# An antibody Fv against a Bacteroides RelE/StbE family toxin

The binder covers a largely helical surface of its target, a RelE/StbE family addiction module toxin from Bacteroides. This surface combines acidic, aromatic and lysine side chains and extends onto a short N-terminal strand.

Target sequence: MKLKWLPIATIHADNCYEFLAQKDKKDALSIYRKMTEGAAFLAKNPYGGPLESSLEDQVEVYRSLVVHNYKLIYRVLEETQTVEIAAVWDVRRNPQTLSV

Starting Fv: VH: QVQLVESGGGVVRPGRSLRLSCAASGFKVSNRNMNWVRQAPGKGLEWVAYINFFDGDTYYRDSVKGRFTISRDDSKNTLYLQMNSLRTEDTAVYYCARMLFLPVSPTYGLQTIDVWGLGTTVTVSS VL: DIVMTQSPLSLSVTPGEPASISCRSSQSLLDSDGINLLDWYLQKPGHSPQLLIYLADNRFSGVPDRFSGSGSGTEYTLKISRVEAEDVGVYYCMQTLQTSLTFGQGTKLEIK

A model of the two together, with the target as the first chain:
Amino acid sequence: MKLKWLPIATIHADNCYEFLAQKDKKDALSIYRKMTEGAAFLAKNPYGGPLESSLEDQVEVYRSLVVHNYKLIYRVLEETQTVEIAAVWDVRRNPQTLSV
Amino acid sequence: QVQLVESGGGVVRPGRSLRLSCAASGFKVSNRNMNWVRQAPGKGLEWVAYINFFDGDTYYRDSVKGRFTISRDDSKNTLYLQMNSLRTEDTAVYYCARMLFLPVSPTYGLQTIDVWGLGTTVTVSS
Amino acid sequence: DIVMTQSPLSLSVTPGEPASISCRSSQSLLDSDGINLLDWYLQKPGHSPQLLIYLADNRFSGVPDRFSGSGSGTEYTLKISRVEAEDVGVYYCMQTLQTSLTFGQGTKLEIK
């Protein structure tokens, strides 16, 4: 499928990079690259991530993939054959604060 | 909030030197590829110099190579452009510009300029 | 260097009407993964440039959805579906295929 990052998800990924890079920019780049690899994996395996339980009350069906300490929150848009990355979320945060 | 503020512009005669500074807030310059881009009065945008955040490698447009030096001071969170042997054609507003990493491809990091500074004016005239 | 050529260089548009700006590159801007390394910027009067569209067709965060980008290879288009007064300024395309970034000449958009 095609891979699409929502603009806000691109900003989320960049914020994750900047946060990690304050400590170690080599590790930050490595983790950032793993996020992009995870998204590319989802484009080839759209249903490879489980349903996202913290978003089960949404009309849209959201899935997630864990990469390091982050979730890629995504949807599969069958009509356009697109995997849409909607958010990047730190798994150590309260899941009740996740919104899409 | 991410902000870039240039300073150090002025009016100088040909052959003189200036040092431009770009103070960054909301991020660390050491974590980003950074550029200088200039704009002559009434003209378009022209890339000047680039510094790679990881290895410190520098790249320059041909017309400034050997005269200009891009650098940074990580302790001051500041990017610099040392401009030597200035010419009238170097007259422009100078912007520093930050690269944003784009998560589109795992093969290598794609980037775009997402933040531009306010600009500082350099006028080189006799 | 990659030469970027914009057309038109000036455009006068009635508010609420569409606008279209073309950008042509001297060589293909496709990378090895088939991604188009072409960005669009707006410079409003008296301001520094701001990012509108990256990688040909991705709207940057906060950019209104009346802006859209399209194209591939050597030919790209920026469209504004309904021009508003705040859209006045100079639009630039930029290639990122090479470290030596190059810009189009700019297209000045005015309200008539």
């Amino acid at each position: 499928m095609k891979l699409k990052w929502l603009p806000i998800a691109t900003i989320h990924a960049d914020n994750c990079y900047e946060f990690l890079a304050q400590k170690d920019k080599k590790d930050a780049l490595s983790i950032y690259r793993k996020m992009t690899e995870g998204a590319a994996f989802l484009a080839k395996n759209p249903y490879g991530g489980p349903l996202e339980s913290s978003l089960e009350d949404q009309v849209e069906v959201y899935r997630s993939l864990v990469v390091h300490n982050y979730k890629l929150i995504y949807r599969v848009l069958e009509e356009t054959q697109t995997v849409e990355i909607a958010a990047v979320w730190d798994v150590r945060r309260n899941p009740q604060t996740l919104s899409v | 909030q991410v902000q870039l503020v240039e300073s150090g512009g002025g009016v100088v005669r040909p052959g003189r030197s200036l040092r431009l500074s770009c103070a960054a807030s909301g991020f660390k310059v050491s974590n980003r590829n950074m550029n200088w881009v200039r704009q002559a009065p009434g003209k378009g945008l022209e890339w000047v110099a680039y510094i790679n955040f990881f290895d410190g490698d520098t790249y320059y447009r041909d017309s400034v190579k050997g005269r200009f030096t891009i650098s940074r001071d990580d302790s001051k969170n500041t990017l610099y452009l040392q401009m030597n042997s200035l010419r009238t054609e170097d007259t422009a507003v100078y912007y520093c510009a930050r690269m944003l990493f784009l998560p589109v491809s795992p093969t290598y990091g794609l980037q775009t300029i997402d933040v531009w500074g306010l600009g500082t004016t350099v006028t080189v005239s006799s | 260097d990659i030469v970027m050529t914009q057309s038109p260089l000036s455009l006068s548009v009635t508010p609420g009407e569409p606008a279209s700006i073309s950008c042509r590159s001297s060589q293909s801007l496709l990378d090895s993964d088939g991604i188009n390394l072409l960005d669009w910027y707006l410079q409003k009067p008296g301001h520094s440039p701001q990012l509108l569209i990256y990688l040909a067709d991705n709207r940057f965060s906060g950019v209104p959805d009346r802006f859209s980008g399209s194209g591939s290879g050597t030919e790209y288009t920026l469209k504004i579906s309904r021009v508003e007064a705040e859209d006045v300024g100079v639009y630039y395309c930029m290639q990122t295929l090479q470290t030596s970034l190059t810009f189009g000449q700019g297209t000045k958009l005015e309200i008539k």

None of these binders has been made or assayed; structures and binding effects alike are computed. Numbering is sequential along each chain. Binder residues are labelled VH or VL, and unlabelled residues belong to the target.

In the starting model, CDR-H1 lies against Asp14, Tyr17 and Glu18, and CDR-H2 against Lys25, Lys26 and Leu29. CDR-H3 spans Trp5, Tyr32 and Ala40, while VL meets Thr10 and Ile11. Each mutant is built on, and compared with, the working design, the best sequence so far.

## VH and VL mutations

### VL asparagine 58 to isoleucine

Carrying isoleucine at VL 58, the binder is predicted to bind far worse than the working design. VL Asn58, in CDR-L2, only grazes Lys4, and the mutant cannot be placed reliably on the target. So light a contact does not explain the loss.

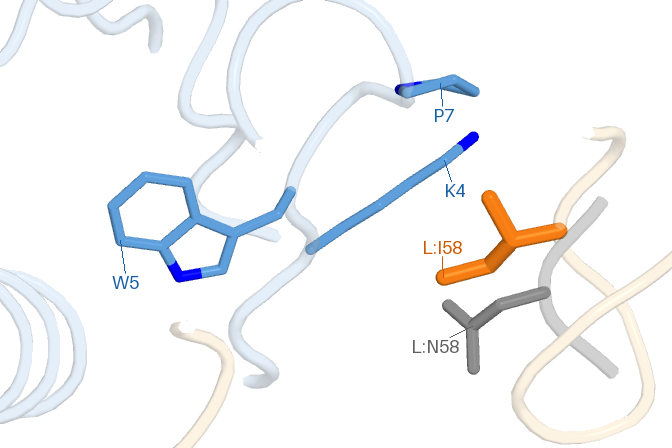
VL asparagine 58 to isoleucine beside Lys4, Trp5 and Pro7, with the old side chain gray, the new orange and target residues blue. Here and below, any dashes link polar atoms that lie close in one sampled model; the text goes by what most predictions agree on, which may be fewer bonds.

### VH lysine 28 to histidine

Versus the working design, the VH His28 mutant is expected to bind about equally well. This CDR-H1 position keeps its backbone hydrogen bond to Glu18, which probably accounts for the tolerance. Added packing against Gln22 brings no evident benefit, and lysine stays.

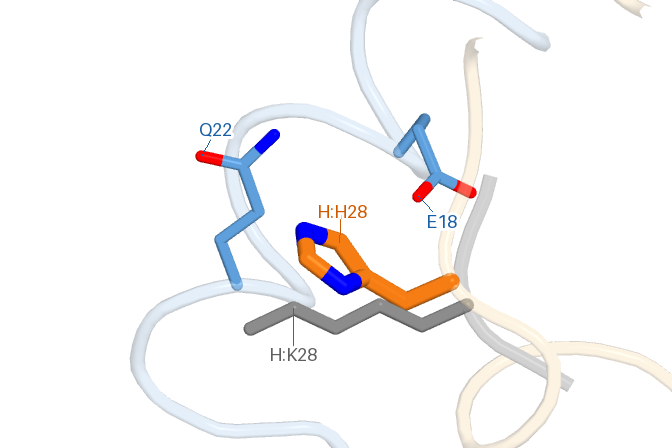
VH lysine 28 to histidine, with Glu18 and Gln22.

### VH proline 106 to serine

Serine at VH 106 is evaluated for its effect on binding, and the prediction is unfavorable. The CDR-H3 proline rests against Glu37 and Ala40, whereas serine holds no lasting contact. The ring, which is retained, may supply both nonpolar surface and loop rigidity.

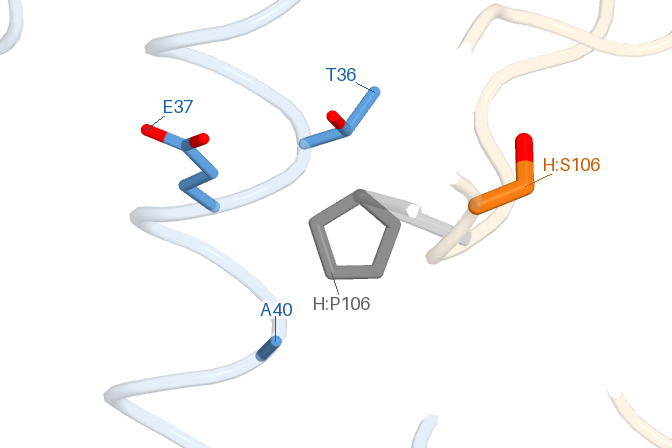
VH proline 106 to serine, with Thr36, Glu37 and Ala40.

### VH phenylalanine 54 to aspartate

The VH Asp54 mutant is predicted to engage the target more strongly than the working design does, and replaces it. Phenylalanine in CDR-H2 leans on Lys26, while aspartate has no persistent partner. A negative charge plausibly suits the neighborhood of Lys25 and Lys26, even without a fixed salt bridge.

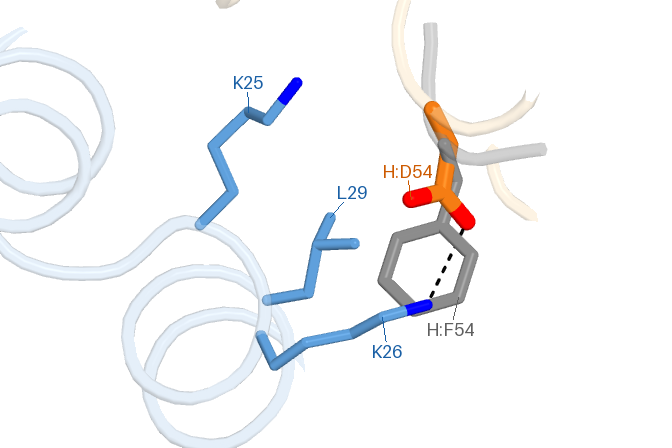
VH phenylalanine 54 to aspartate, with Lys25, Lys26 and Leu29.

### VH aspartate 54 to tryptophan and VL phenylalanine 60 to leucine

As far as predicted binding goes, pairing VH Trp54 with VL Leu60 is highly detrimental. Tryptophan covers Lys25, Lys26 and Leu29 but removes the negative charge. Leucine merely brushes Pro7 and Ile11, where phenylalanine sits against Ile11. Elsewhere, CDR-H3 gains contacts with Ile11 and Asp14, and VH Asn31 loses a hydrogen bond to Glu18. Either mutation could be responsible, and neither is kept.

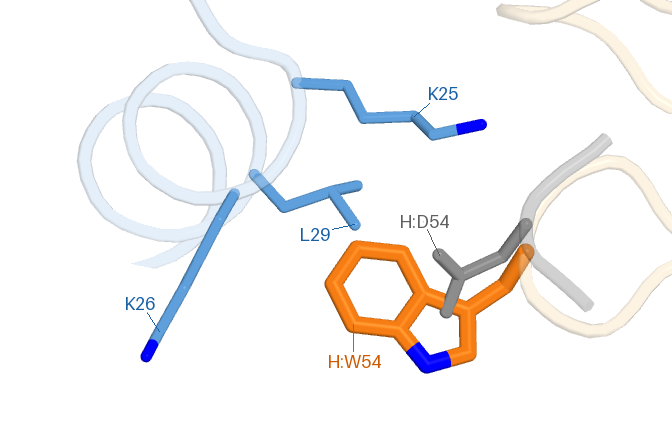
VH aspartate 54 to tryptophan, with Lys25, Lys26 and Leu29.

### VH phenylalanine 101 to tryptophan and proline 103 to isoleucine

With VH Trp101 and VH Ile103, the binder is computed to bind far worse. In the working design, VH Phe101 lies against Tyr17 and Tyr32, and VH Pro103 against Trp5 and Thr10, with backbone hydrogen bonds to Tyr32 and Trp5 respectively. The mutant has no dependable bound structure. Its larger side chains may crowd the site, although their effects cannot be separated.

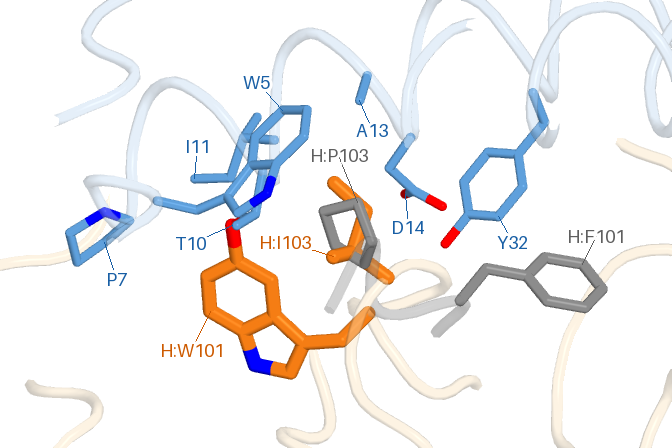
VH phenylalanine 101 to tryptophan and proline 103 to isoleucine, near Trp5, Thr10 and Tyr32.

### VH proline 103 to phenylalanine

Against the working design, VH Phe103 alone is predicted to bind far worse. No convincing complex emerges. The compact proline probably fits beside Trp5 and Thr10 while shaping the loop for its backbone hydrogen bond.

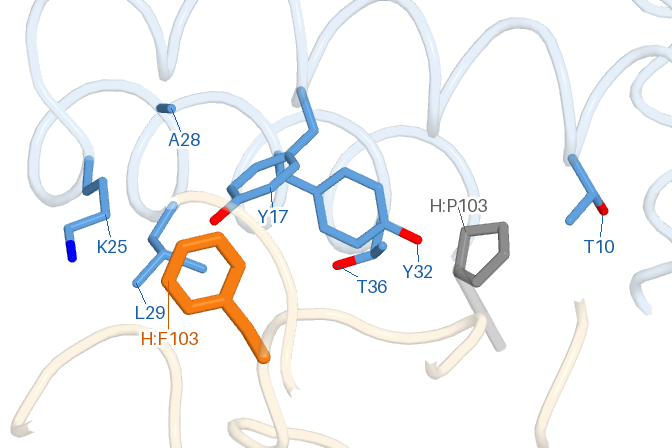
VH proline 103 to phenylalanine, laid onto the earlier design's pose, near Thr10, Tyr17 and Tyr32.

### VH arginine 32 to glycine

For glycine at VH 32, the computed verdict is strongly unfavorable. The CDR-H1 arginine forms salt bridges with Asp14 and Glu18, a helical turn apart, and lies against Tyr17. Glycine offers neither charge nor reach, which likely explains why the mutant's placement is uncertain.

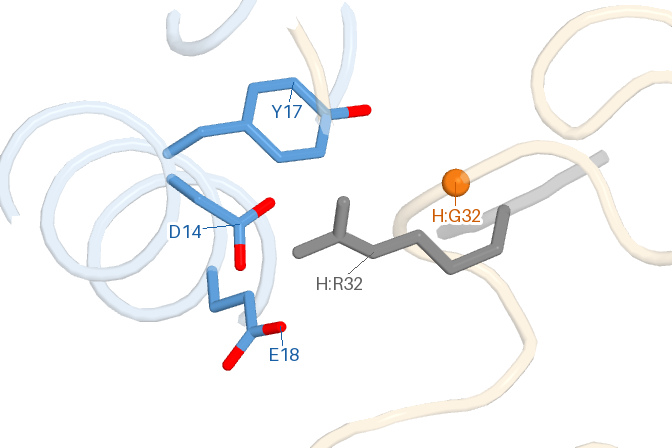
VH arginine 32 to glycine, with Asp14, Tyr17 and Glu18.

### VH valine 104 to alanine and tyrosine 108 to glutamate

The mutant with VH Ala104 and VH Glu108 is modelled as engaging the target more strongly, and becomes the working design. Neither original CDR-H3 residue touches the target consistently, nor does glutamate, and alanine only skims Leu3 and Trp5. VH Pro106 regains packing against Ala40, while VH Arg98 loses its salt bridge to Asp14. These contacts do not clearly explain the gain or assign it to either mutation.

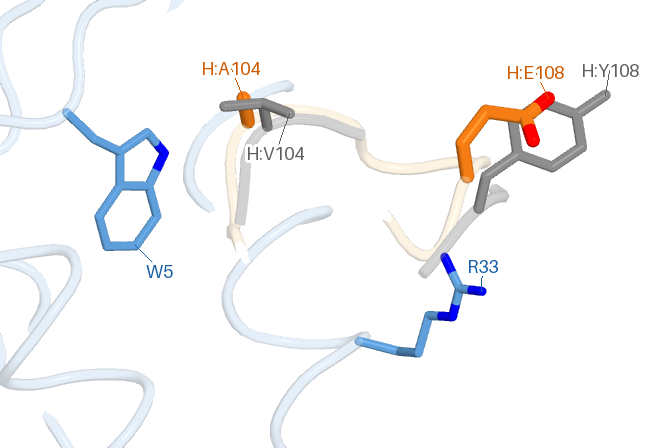
VH valine 104 to alanine and tyrosine 108 to glutamate, with Trp5 and Arg33.

### VH phenylalanine 53 to tyrosine and VL asparagine 58 to glycine

In terms of expected binding, VH Tyr53 with VL Gly58 is detrimental. Tyrosine preserves the packing and backbone hydrogen bond at Lys25 but leaves Leu29. Glycine removes the hydrogen bond that VL Asn58 now makes to Lys4. VH Pro103 gains contact with Tyr32, and VH Arg32 parts from Tyr17. Any of these losses might contribute, and the pair is set aside.

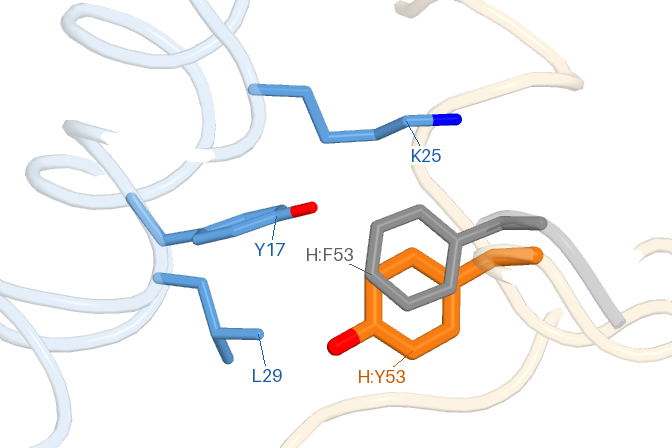
VH phenylalanine 53 to tyrosine, with Tyr17, Lys25 and Leu29.

### VH proline 103 to phenylalanine, beside alanine 104

Carrying VH Phe103 in this newer background, the binder is again predicted to bind far worse. Proline's contacts with Trp5 and Thr10 give way to no trustworthy arrangement, so a smaller neighbor apparently does not make phenylalanine acceptable.

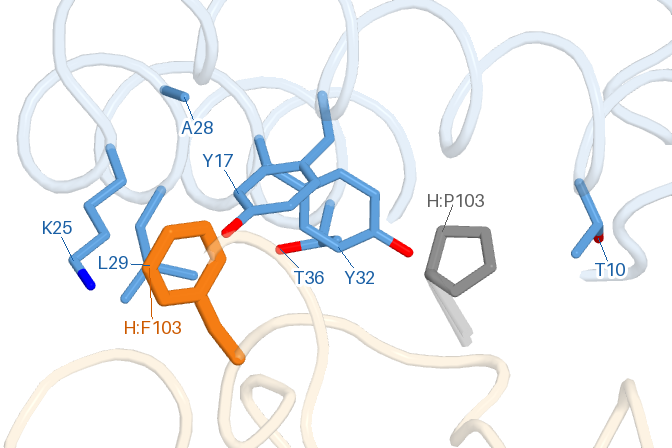
VH proline 103 to phenylalanine, superimposed on the earlier design's pose, near Thr10, Tyr32 and Thr36.

### VH arginine 32 to leucine and serine 105 to glycine

Relative to the working design, VH Leu32 with VH Gly105 is expected to bind far worse. The complex is unresolved in the model. VH Ser105 scarcely reaches Thr36, whereas leucine cannot replace the salt bridges to Asp14 and Glu18. Lost charge fits both mutations at VH 32, though a looser CDR-H3 may contribute here.

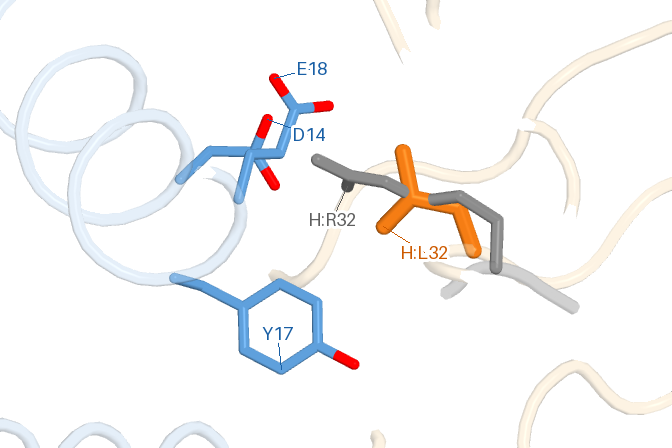
VH arginine 32 to leucine, with Asp14, Tyr17 and Glu18.

### VH proline 103 to phenylalanine and proline 106 to glutamate

VH Phe103 and VH Glu106 are assessed together, and the prediction is strongly unfavorable. Phenylalanine keeps the contacts with Trp5 and exchanges Thr10 for Ala13 and Tyr32. Glutamate retains Ala40 and forms a salt bridge with Lys44, but gives up Thr36 and Glu37. The new contacts may not repay the loss of two loop-stiffening prolines.

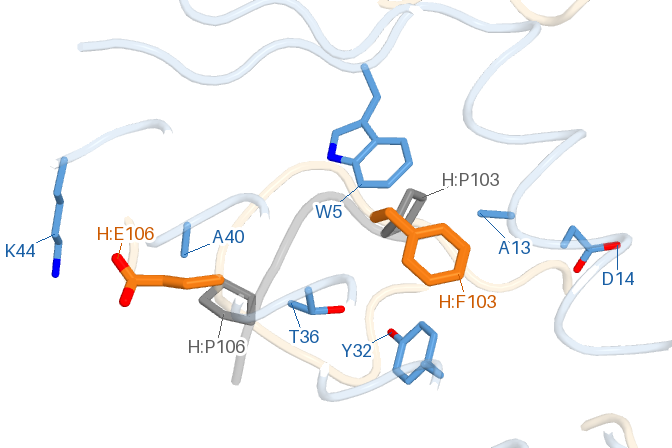
VH proline 103 to phenylalanine and proline 106 to glutamate, near Trp5, Tyr32, Ala40 and Lys44.

### VH asparagine 33 to aspartate and glycine 109 to glutamine

The mutant with VH Asp33 and VH Gln109 is predicted to engage the target more strongly, and both mutations are carried forward. Glutamine in CDR-H3 reaches Tyr32, where glycine has no stable contact. VH 33 lacks a regular partner before and after, although nearby VH Asn31 gains packing against Glu18. The added packing may explain the gain, but neither mutation is examined alone.

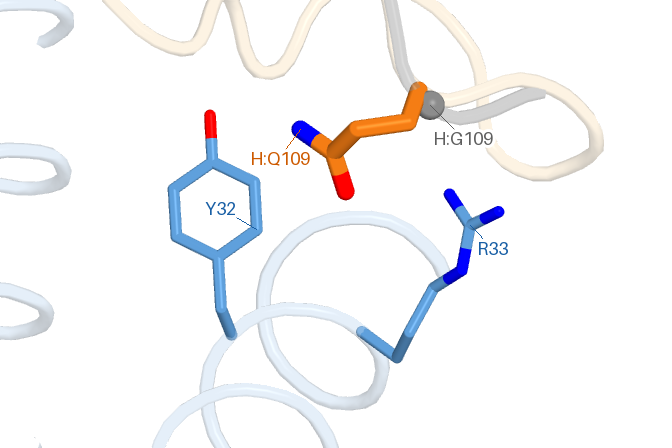
VH glycine 109 to glutamine, with Tyr32 and Arg33.

### VH phenylalanine 27 to methionine and serine 30 to valine

For computed binding, VH Met27 with VH Val30 is roughly neutral. Methionine touches Glu18 more lightly than phenylalanine does, and valine preserves the backbone hydrogen bond to Lys25. VH Asn31 trades its Glu18 contacts for a hydrogen bond to the Ala21 backbone and packing against Lys25. These shifts seem to balance, and the working design stands.

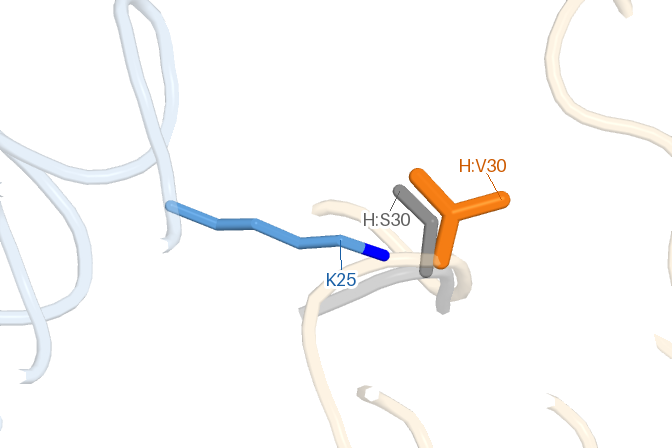
VH serine 30 to valine, with Lys25.

### VH leucine 102 to glutamate and glutamine 109 to leucine

Bearing VH Glu102 and VH Leu109, the binder is predicted to bind far worse. Both original residues meet Tyr32, VH Leu102 through a backbone hydrogen bond and VH Gln109 through packing. The mutant finds no reliable position. A charge may be costly in this nonpolar stretch of CDR-H3, but losing glutamine could also matter.

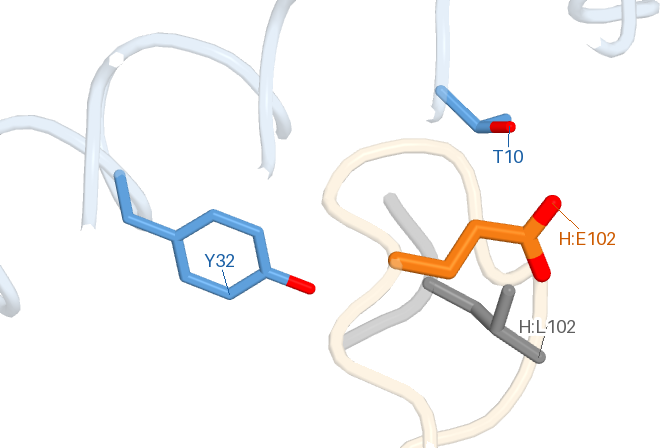
VH leucine 102 to glutamate, with Thr10 and Tyr32.

## The combined mutations

The best design carries five VH mutations: asparagine 33 to aspartate, phenylalanine 54 to aspartate, valine 104 to alanine, tyrosine 108 to glutamate and glycine 109 to glutamine. It is predicted to bind far better than the start, through a confidently modelled interface in which VH Glu108 also makes a backbone hydrogen bond to Arg33.

Final Fv: VH: QVQLVESGGGVVRPGRSLRLSCAASGFKVSNRDMNWVRQAPGKGLEWVAYINFDDGDTYYRDSVKGRFTISRDDSKNTLYLQMNSLRTEDTAVYYCARMLFLPASPTEQLQTIDVWGLGTTVTVSS VL: DIVMTQSPLSLSVTPGEPASISCRSSQSLLDSDGINLLDWYLQKPGHSPQLLIYLADNRFSGVPDRFSGSGSGTEYTLKISRVEAEDVGVYYCMQTLQTSLTFGQGTKLEIK

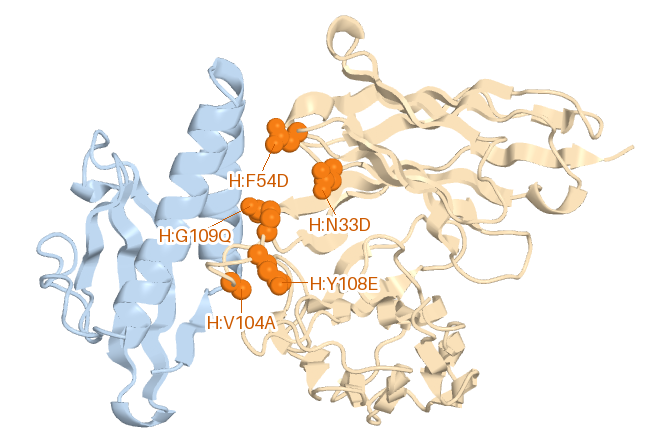
The final complex, with the target pale blue, the binder pale orange and side chains that differ from the start as orange spheres.

## What the target asks of a binder

The predictions favor arginine at VH 32, facing Asp14 and Glu18, and prolines at VH 103 and 106, against Trp5 and Ala40 respectively. They prefer aspartate to an aromatic ring at VH 54, near the lysines, and retain asparagine at VL 58.

Evidence from paired mutations is less specific. It supports phenylalanine at VH 53, VH 101 and VL 60, leucine at VH 102, VH Ala104 with VH Glu108, and VH Asp33 with VH Gln109. VH 28 and 30, which make backbone hydrogen bonds, tolerate the substitutions tried. The clearest changes to avoid are removing the charge at VH 32 and replacing VH Pro103 with a bulky side chain, even where it adds contacts.